Engineer: This largely helical site mixes hydrophobic side chains with amides and charges, so a binder has to cover the greasy parts without leaving polar groups buried and unpaired. The target is a peptidylprolyl isomerase from Cyanophyceae, possibly just one domain, and the binder is a nanobody.

Target sequence: MNYPIPQSPQEIVALRQQPVDEELVAAAIAGLVQLGRAQGQSLEELTAQVLEEDPLLDRQQRRWLSQLVAQAWEIFS

Starting nanobody: QVQLQESGGGLVQAGGSLRLSCAASGRSVSDFNVGWYRQAPGKERELVATIVQGGITLYADSVRGRFTIARDNAKNTVYLQMNSLNPEDTAVYYCNAKDDVGYDDPGDQYWGQGTQVTVSS

Backbone model:
């Protein structure tokens, strides 16, 4: 991964200001998962939060993003 | 409905490399989130690398920079290239394929039989 995993909400926001690529998406999701676990969120709560941040996602994009969150949730347990 | 066969395990010296293969039959590997899990004696099984449907890869901290997961759709196979191996990587490695890992419908998942990796000092 070419990006360090963000350790704070501010570092996650900084990633959003760069051009999107697969490694950037992976780093952002890893950061959200690690922070969400530290805050006591469940997988279901974090997934809902992630999906609510972009209400313009279509059904396929929402399923894909949900799958990515679930995989990140498990690998950073 | 899908069958997974792992291969490529074995005995290797510390610092060495191995490439594991997970060959699928029945359905395309591109239809799944495919991951490599490992389980050392007395420890819980852990997910160490995954390629999410669509191609994004994720790695556990313990293997990041050393392991690479890749998909070859023409051969219907997922690989785990393991470099800079150390004795802590000793485990049985399992391939896992998941249809749908969404929060409200986990769907089906499939496991291979496992392949032993032993790293000697």
């Amino acid at each position: 991964m070419n990006y360090p995993i963000p350790q704070s909400p501010q570092e996650i926001v900084a990633l959003r200001q760069q051009p999107v690529d697969e490694e950037l998406v992976a780093a952002a999701i890893a950061g959200l998962v690690q922070l969400g676990r530290a805050q006591g969120q469940s997988l279901e709560e974090l997934t809902a939060q992630v999906l609510e941040e972009d209400p313009l996602l279509d059904r396929q994009q929402r399923r894909w993003l949900s799958q990515l969150v679930a995989q990140a949730w498990e690998i950073f347990s | 409905q899908v069958q997974l066969q792992e291969s490529g395990g074995g005995l290797v010296q510390a610092g060495g490399s191995l490439r594991l293969s997970c060959a699928a039959s029945g359905r395309s590997v591109s239809d799944f989130n495919v991951g490599w899990y490992r389980q050392a004696p007395g420890k819980e099984r852990e997910l160490v690398a995954t390629i999410v449907q669509g191609g994004i890869t994720l790695y556990a901290d313990s293997v990041r920079g050393r392991f690479t997961i890749a998909r070859d759709n023409a051969k219907n196979t997922v690989y785990l290239q393991m470099n800079s191996l150390n004795p802590e990587d000793t485990a049985v490695y399992y391939c896992n394929a998941k249809d749908d890992v969404g929060y409200d419908d986990p769907g089906d998942q499939y496991w291979g039989q496992g392949t032993q990796v032993t790293v000697s000092s």

Analyst: Every structure and effect here comes from computational prediction, and none is measured. Numbering runs sequentially along each chain, with no antibody scheme. Each design is compared with its parent, the best design up to that point.

Engineer: Start with I56L, D100L and V101A. The binder's I56, in CDR2, rests on target E22, W64 and L68. In CDR3, D100 forms a salt bridge with target R63, and V101 grazes Q67, A70 and Q71. Does predicted binding drop?

Analyst: Yes, sharply, and the complex cannot be placed reliably. Leucine cannot make the salt bridge, but any of the three changes could be responsible.

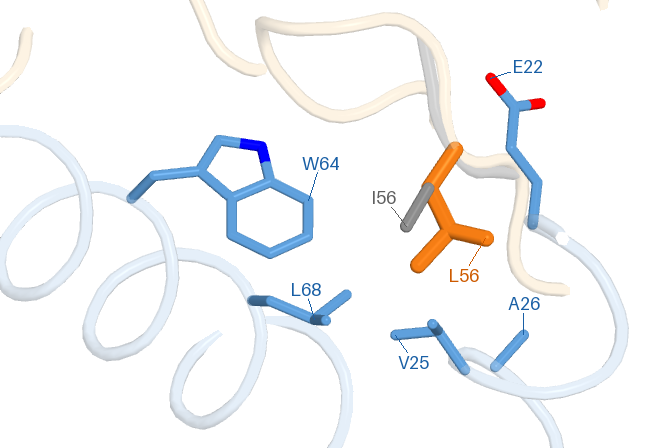
I56L laid onto the parent's pose near target E22, W64 and L68, with the old side chain gray, the new one orange and target residues blue. Only one of the repeated predictions is pictured each time, with dashes for its possible hydrogen bonds; the description keeps to bonds found in a majority of the models.

Engineer: Next are N33D in CDR1, where the asparagine lies against target Q71, and G55L in CDR2, where the glycine has no steady contact. Does this retain, exceed or fall short of the parent's predicted binding?

Analyst: It falls far short, with no dependable pose. A charge against Q71 or extra bulk in the loop could be costly, and this design cannot separate them.

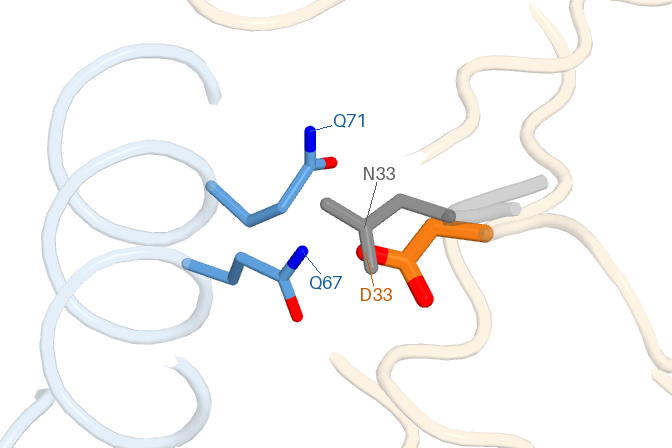
N33D with target Q67 and Q71.

Engineer: The binder's G54, in CDR2, just brushes target E22. Would G54H be expected to mature affinity?

Analyst: No, predicted affinity erodes. Histidine reaches target W64, but binder Q53 loses its backbone hydrogen bond to W64, and D100 loses its salt bridge to R63. The larger residue probably shifts the loop, costing more than the new contact returns.

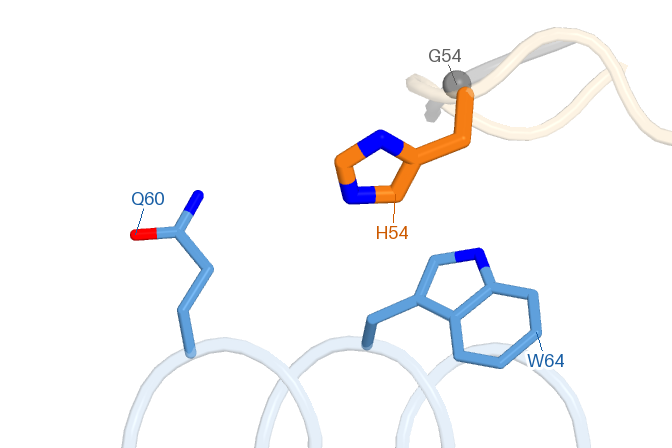
G54H with target Q60 and W64.

Engineer: How do L58G, G102Y and Y103A affect recognition? In CDR2, L58 sits on target Q71, A72 and I75. In CDR3, G102 skims target S66, and Y103 leans on E44 and T47.

Analyst: Predicted recognition suffers badly, and no trustworthy pose emerges. Stripping away the leucine plausibly uncovers a hydrophobic patch, though the CDR3 changes may contribute.

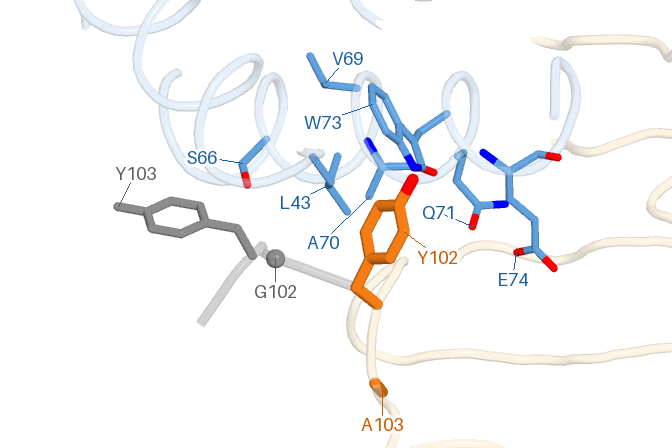
G102Y and Y103A laid onto the parent's pose, among target residues including S66, A70 and W73.

Engineer: The binder's Q53, in CDR2, has that backbone hydrogen bond to target W64. Does Q53M improve modelled binding?

Analyst: No, it is on a par, so the parent stays. Methionine keeps the bond, as a backbone interaction allows, and the glutamine's amide seems dispensable here.

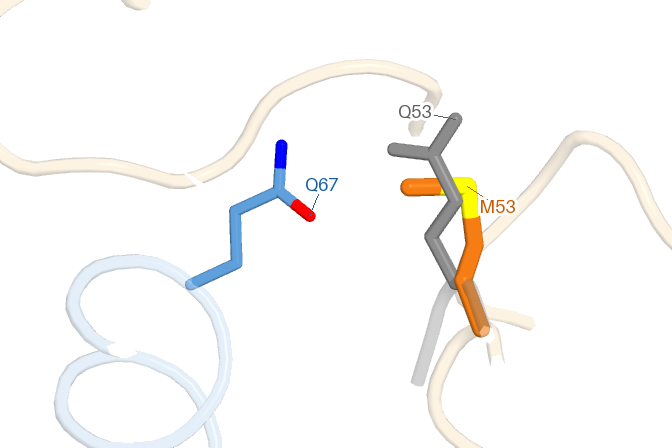
Q53M with target Q67.

Engineer: Judge T50Y, which replaces a CDR2 threonine hydrogen-bonded to target Q71. Does predicted binding drop?

Analyst: Yes, steeply, leaving no credible pose. Tyrosine also has a hydroxyl, but at the far end of a ring, so it probably misses Q71 and crowds the interface.

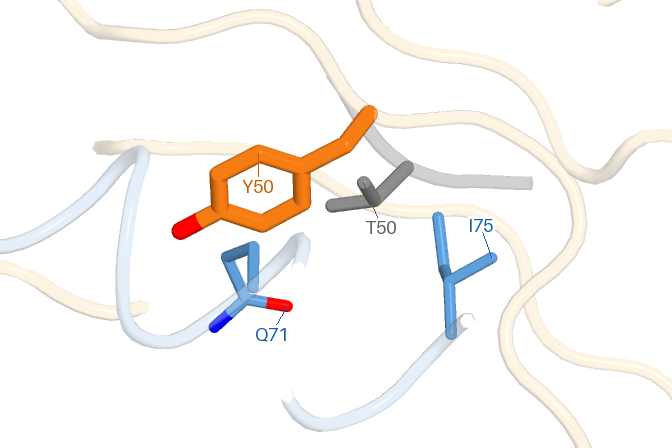
T50Y with target Q71 and I75.

Engineer: Now G54P with L58R. The glycine grazes target E22, and the leucine covers Q71, A72 and I75. Is the parent's predicted binding retained, exceeded or missed?

Analyst: It is missed by a wide margin, and the pose is uncertain. Proline restricts the backbone and arginine brings charge to a mostly nonpolar patch, so either could explain it.

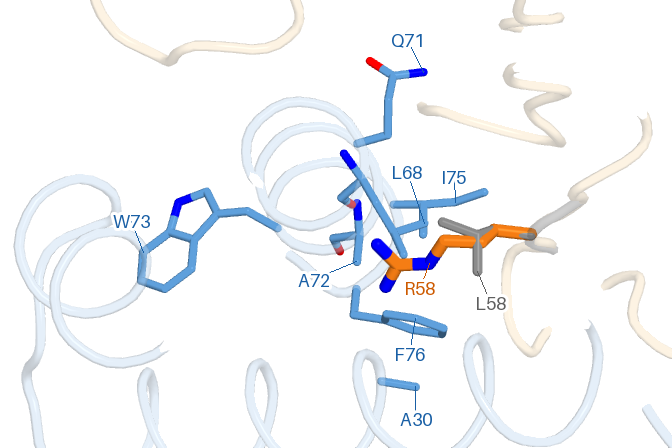
L58R laid onto the parent's pose, near target L68, A72, I75 and F76.

Engineer: Take I56V, L58F and V101E. I56 meets target E22, W64 and L68, L58 meets Q71, A72 and I75, and V101 lightly touches Q67, A70 and Q71. Is this predicted to mature affinity?

Analyst: Yes, modelled affinity matures, and this becomes the parent. F58 keeps the leucine's partners and adds target A26, I29, L68 and F76. V56 trades W64 for A26, while E101 only brushes R63 and Q67. The ring probably fills a hydrophobic groove between the helices, although the gain belongs to the three changes together.

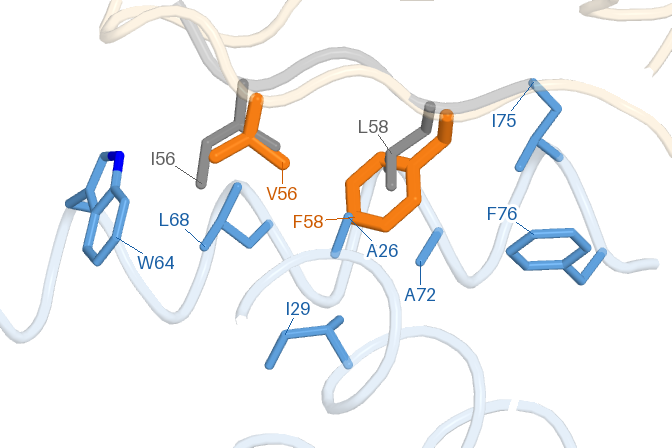
L58F and I56V with target A26, I29, W64, L68, A72, I75 and F76.

Engineer: What happens to recognition with G54E, F58R and Y103G? G54 still skims target E22, F58 occupies that groove, and Y103 has no steady contact in this parent.

Analyst: Recognition is predicted to suffer heavily, with no reliable placement. Arginine is a poor chemical match for the groove, and glutamate may repel E22, but neither is isolated.

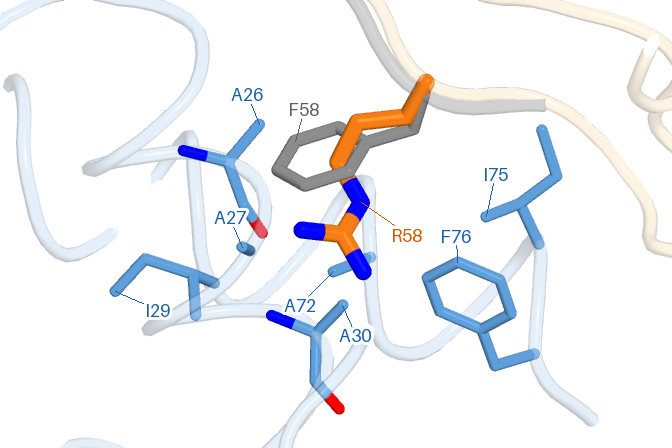
F58R laid onto the parent's pose, near target A26, I29, A72, I75 and F76.

Engineer: Consider G54N, G55R and F58W. Both glycines lightly touch target E22, and F58 is in the groove. Has computed binding improved?

Analyst: No, it has declined greatly. R55 makes a salt bridge with E22, and W58 reaches target M1 and A30 but loses I29. N54 has no steady partner, and Q53's backbone bond to W64 disappears. CDR2 may be displaced by one or more of these larger residues, despite the attractive new contacts.

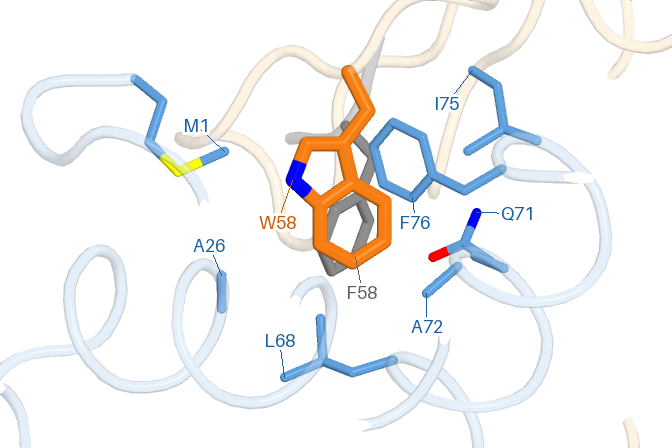
F58W with target residues including M1, A26, L68, I75 and F76.

Engineer: Try N33D, F58V and Y103T. N33 now only grazes target Q67 and Q71, F58 spans the groove, and Y103 has no settled partner. Does modelled binding fall?

Analyst: Yes, a long way, and the pose becomes unreliable. Valine is probably too short to span the groove, but N33D also appeared in an earlier heavy loss and may share the blame.

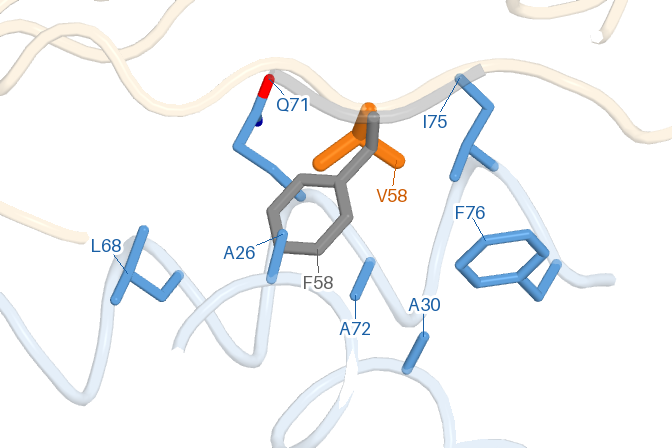
F58V laid onto the parent's pose, near target A26, L68, A72, I75 and F76.

Engineer: In this parent, the binder's D100 lies against target R63 and hydrogen-bonds to Q67. Does D100S match, exceed or fall short of its predicted binding?

Analyst: It exceeds it, and S100 is carried forward. Serine gives up the R63 contact and bonds to Q67 through the backbone. A small, neutral side chain may let the loop settle without the cost of partly burying a carboxylate.

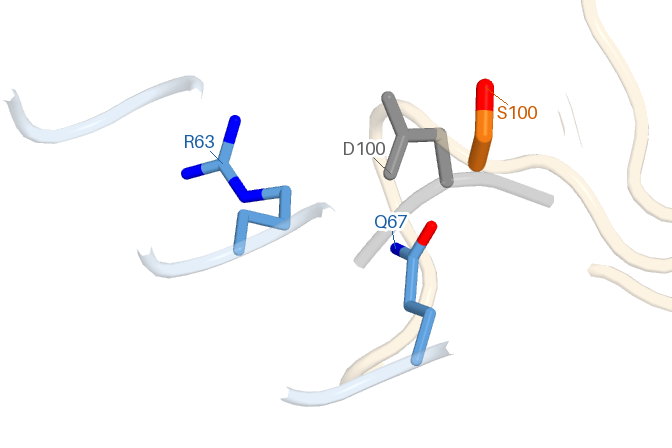
D100S with target R63 and Q67.

Engineer: The binder's G55 makes only glancing contact with target E22. Would G55A count as affinity-maturing in the prediction?

Analyst: No, modelled affinity erodes, although alanine sits more firmly against E22. The contacts do not explain the loss. This position may prefer a backbone shape that alanine adopts less readily.

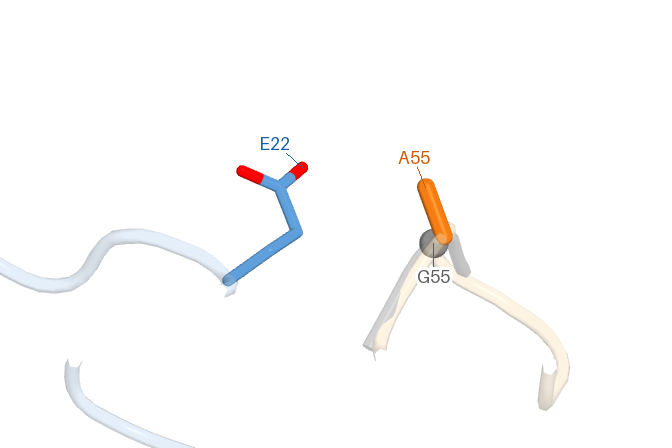
G55A with target E22.

Engineer: How does recognition respond to F58L, S100V and Y103Q? F58 contacts target A26, I29, L68, A72 and I75, S100 has its backbone bond to Q67, and Y103 has no steady contact.

Analyst: Computed recognition suffers severely. L58 keeps only A72 and I75, while binder V52 loses target L68 and Q71, and V56 loses V25. V100 rests on W64 and Q67, binder D99 picks up a backbone bond to Q67, and Q103 stays unengaged. Looser CDR2 packing is a likely cause, though not an isolated one.

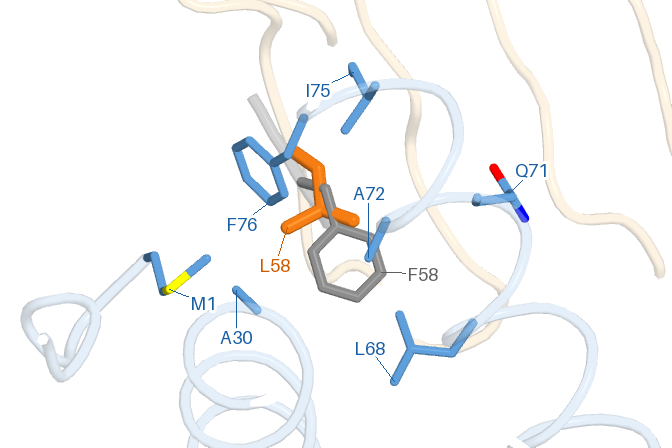
F58L with target residues including L68, A72, I75 and F76.

Engineer: Then come G55N and Y103K, replacing the glycine that brushes target E22 and the tyrosine with no lasting contact. Is predicted binding better than the parent's?

Analyst: Yes, it has improved, and both changes are kept. N55 still just brushes E22 and K103 has no steady partner, so contacts do not account for the gain. Asparagine tolerates glycine-like backbone shapes better than alanine does, and lysine might complement this acidic target from a distance, but both ideas are conjecture.

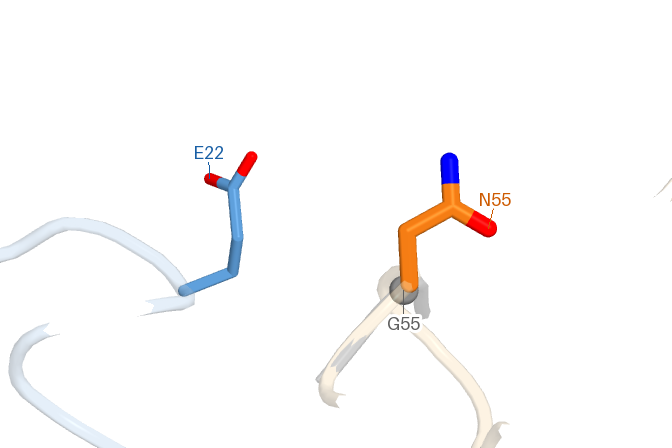
G55N with target E22.

Engineer: The binder's Q53 now lies against target W64 as well as making its backbone bond. Does Q53S lower predicted binding?

Analyst: Yes, it drops. The bond survives, but the packing against W64 goes. Since methionine was tolerated in an earlier parent, side-chain length seems to matter more than the amide.

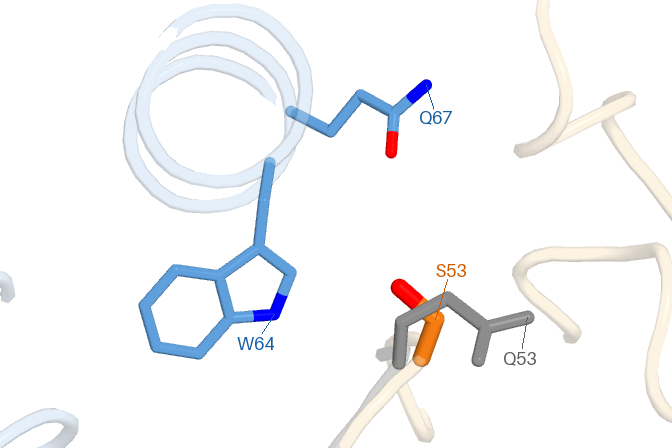
Q53S with target W64 and Q67.

Engineer: Next, N33L and G54E. N33 now hydrogen-bonds to target Q67, and G54 grazes E22. Where does modelled binding stand against the parent?

Analyst: It falls far short, with no convincing pose. Leucine cannot make the side-chain hydrogen bond, and glutamate adds bulk and like charge near E22. Either or both may be responsible.

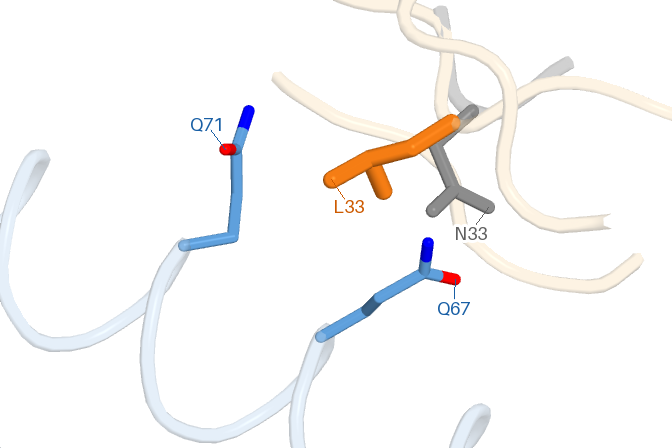
N33L with target Q67 and Q71.

Engineer: Would Q53N with F58L be expected to mature affinity? Q53 bonds to and rests on target W64, while F58 touches A26, I29, L68, A72, I75 and F76.

Analyst: No, predicted affinity erodes sharply. N53 keeps both interactions with W64, but L58 reaches only Q71, A72 and I75. Binder V52 also loses target L68, and V56 loses V25 and A26. That echoes the previous F58L design and suggests the ring helps seat its neighbours, although Q53N may contribute.

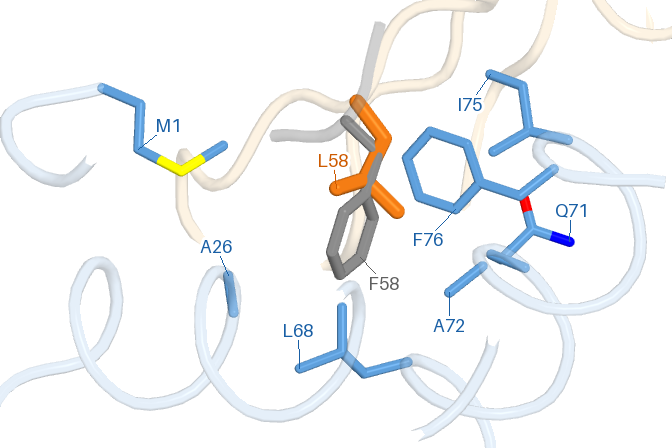
F58L with target residues including A26, L68, A72, I75 and F76.

Engineer: What do Q53M and D99H do to recognition? Q53 has the same bond and packing with target W64, and D99, in CDR3, lightly touches Q67.

Analyst: Predicted recognition suffers. M53 keeps the backbone bond but not the packing, H99 has no steady contact, and binder F58 loses target F76. Q53M alone was neutral earlier, which casts suspicion on D99H, but this parent has a W64 contact to lose that the earlier one lacked.

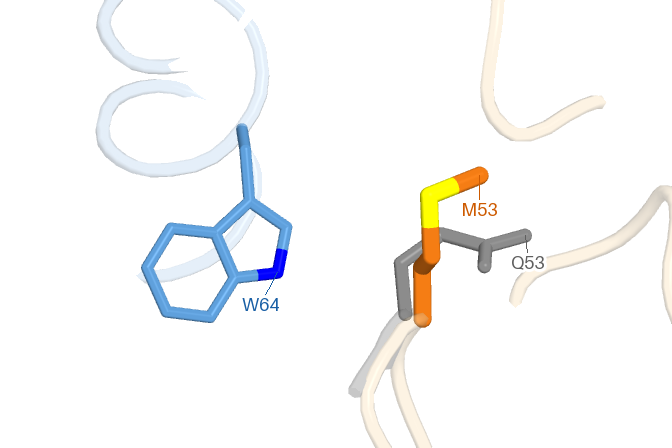
Q53M with target W64.

Engineer: Which design comes out best overall?

Analyst: The one carrying G55N, I56V, L58F, D100S, V101E and Y103K. Its modelled interface is confident, and it is predicted to bind far better than the starting nanobody.

Final sequence: QVQLQESGGGLVQAGGSLRLSCAASGRSVSDFNVGWYRQAPGKERELVATIVQGNVTFYADSVRGRFTIARDNAKNTVYLQMNSLNPEDTAVYYCNAKDSEGKDDPGDQYWGQGTQVTVSS

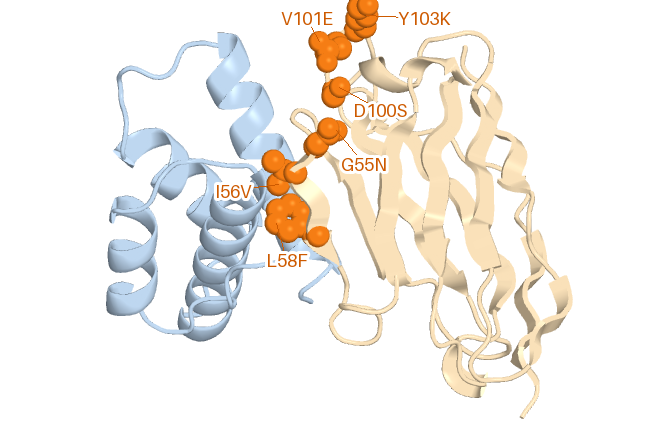
The whole final complex, with the target pale blue, the binder pale orange and side chains that differ from the start as orange spheres.

Engineer: So what does this target want from a binder?

Analyst: The predictions favor a hydrophobic core supplied by CDR2. Phenylalanine at binder position 58 fills the groove lined by target A26, I29, L68, A72, I75 and F76. Beside it, compact V56 covers E22, V25, A26 and L68, and V52 covers L68 and Q71.

Around that core, they favor well-placed hydrogen bonds: binder N33 to target Q67, T50 to Q71, and Q53 to W64 through the backbone, with a side chain long enough to rest on the tryptophan. Framework Y37 bonds to target E74 and L47 lies against E74 and I75, though neither was varied. Serine is preferred over aspartate at 100, while N55, E101 and K103 are supported only in combination with other changes.

They disfavor a bulky ring at 50, serine at 53 and alanine at 55. Glycine looks safest at 54, since every design replacing it fared worse. So did every design that replaced F58 with something smaller, larger or charged, always alongside other changes. An added contact or salt bridge is not reason enough for a change, especially if it unseats CDR2.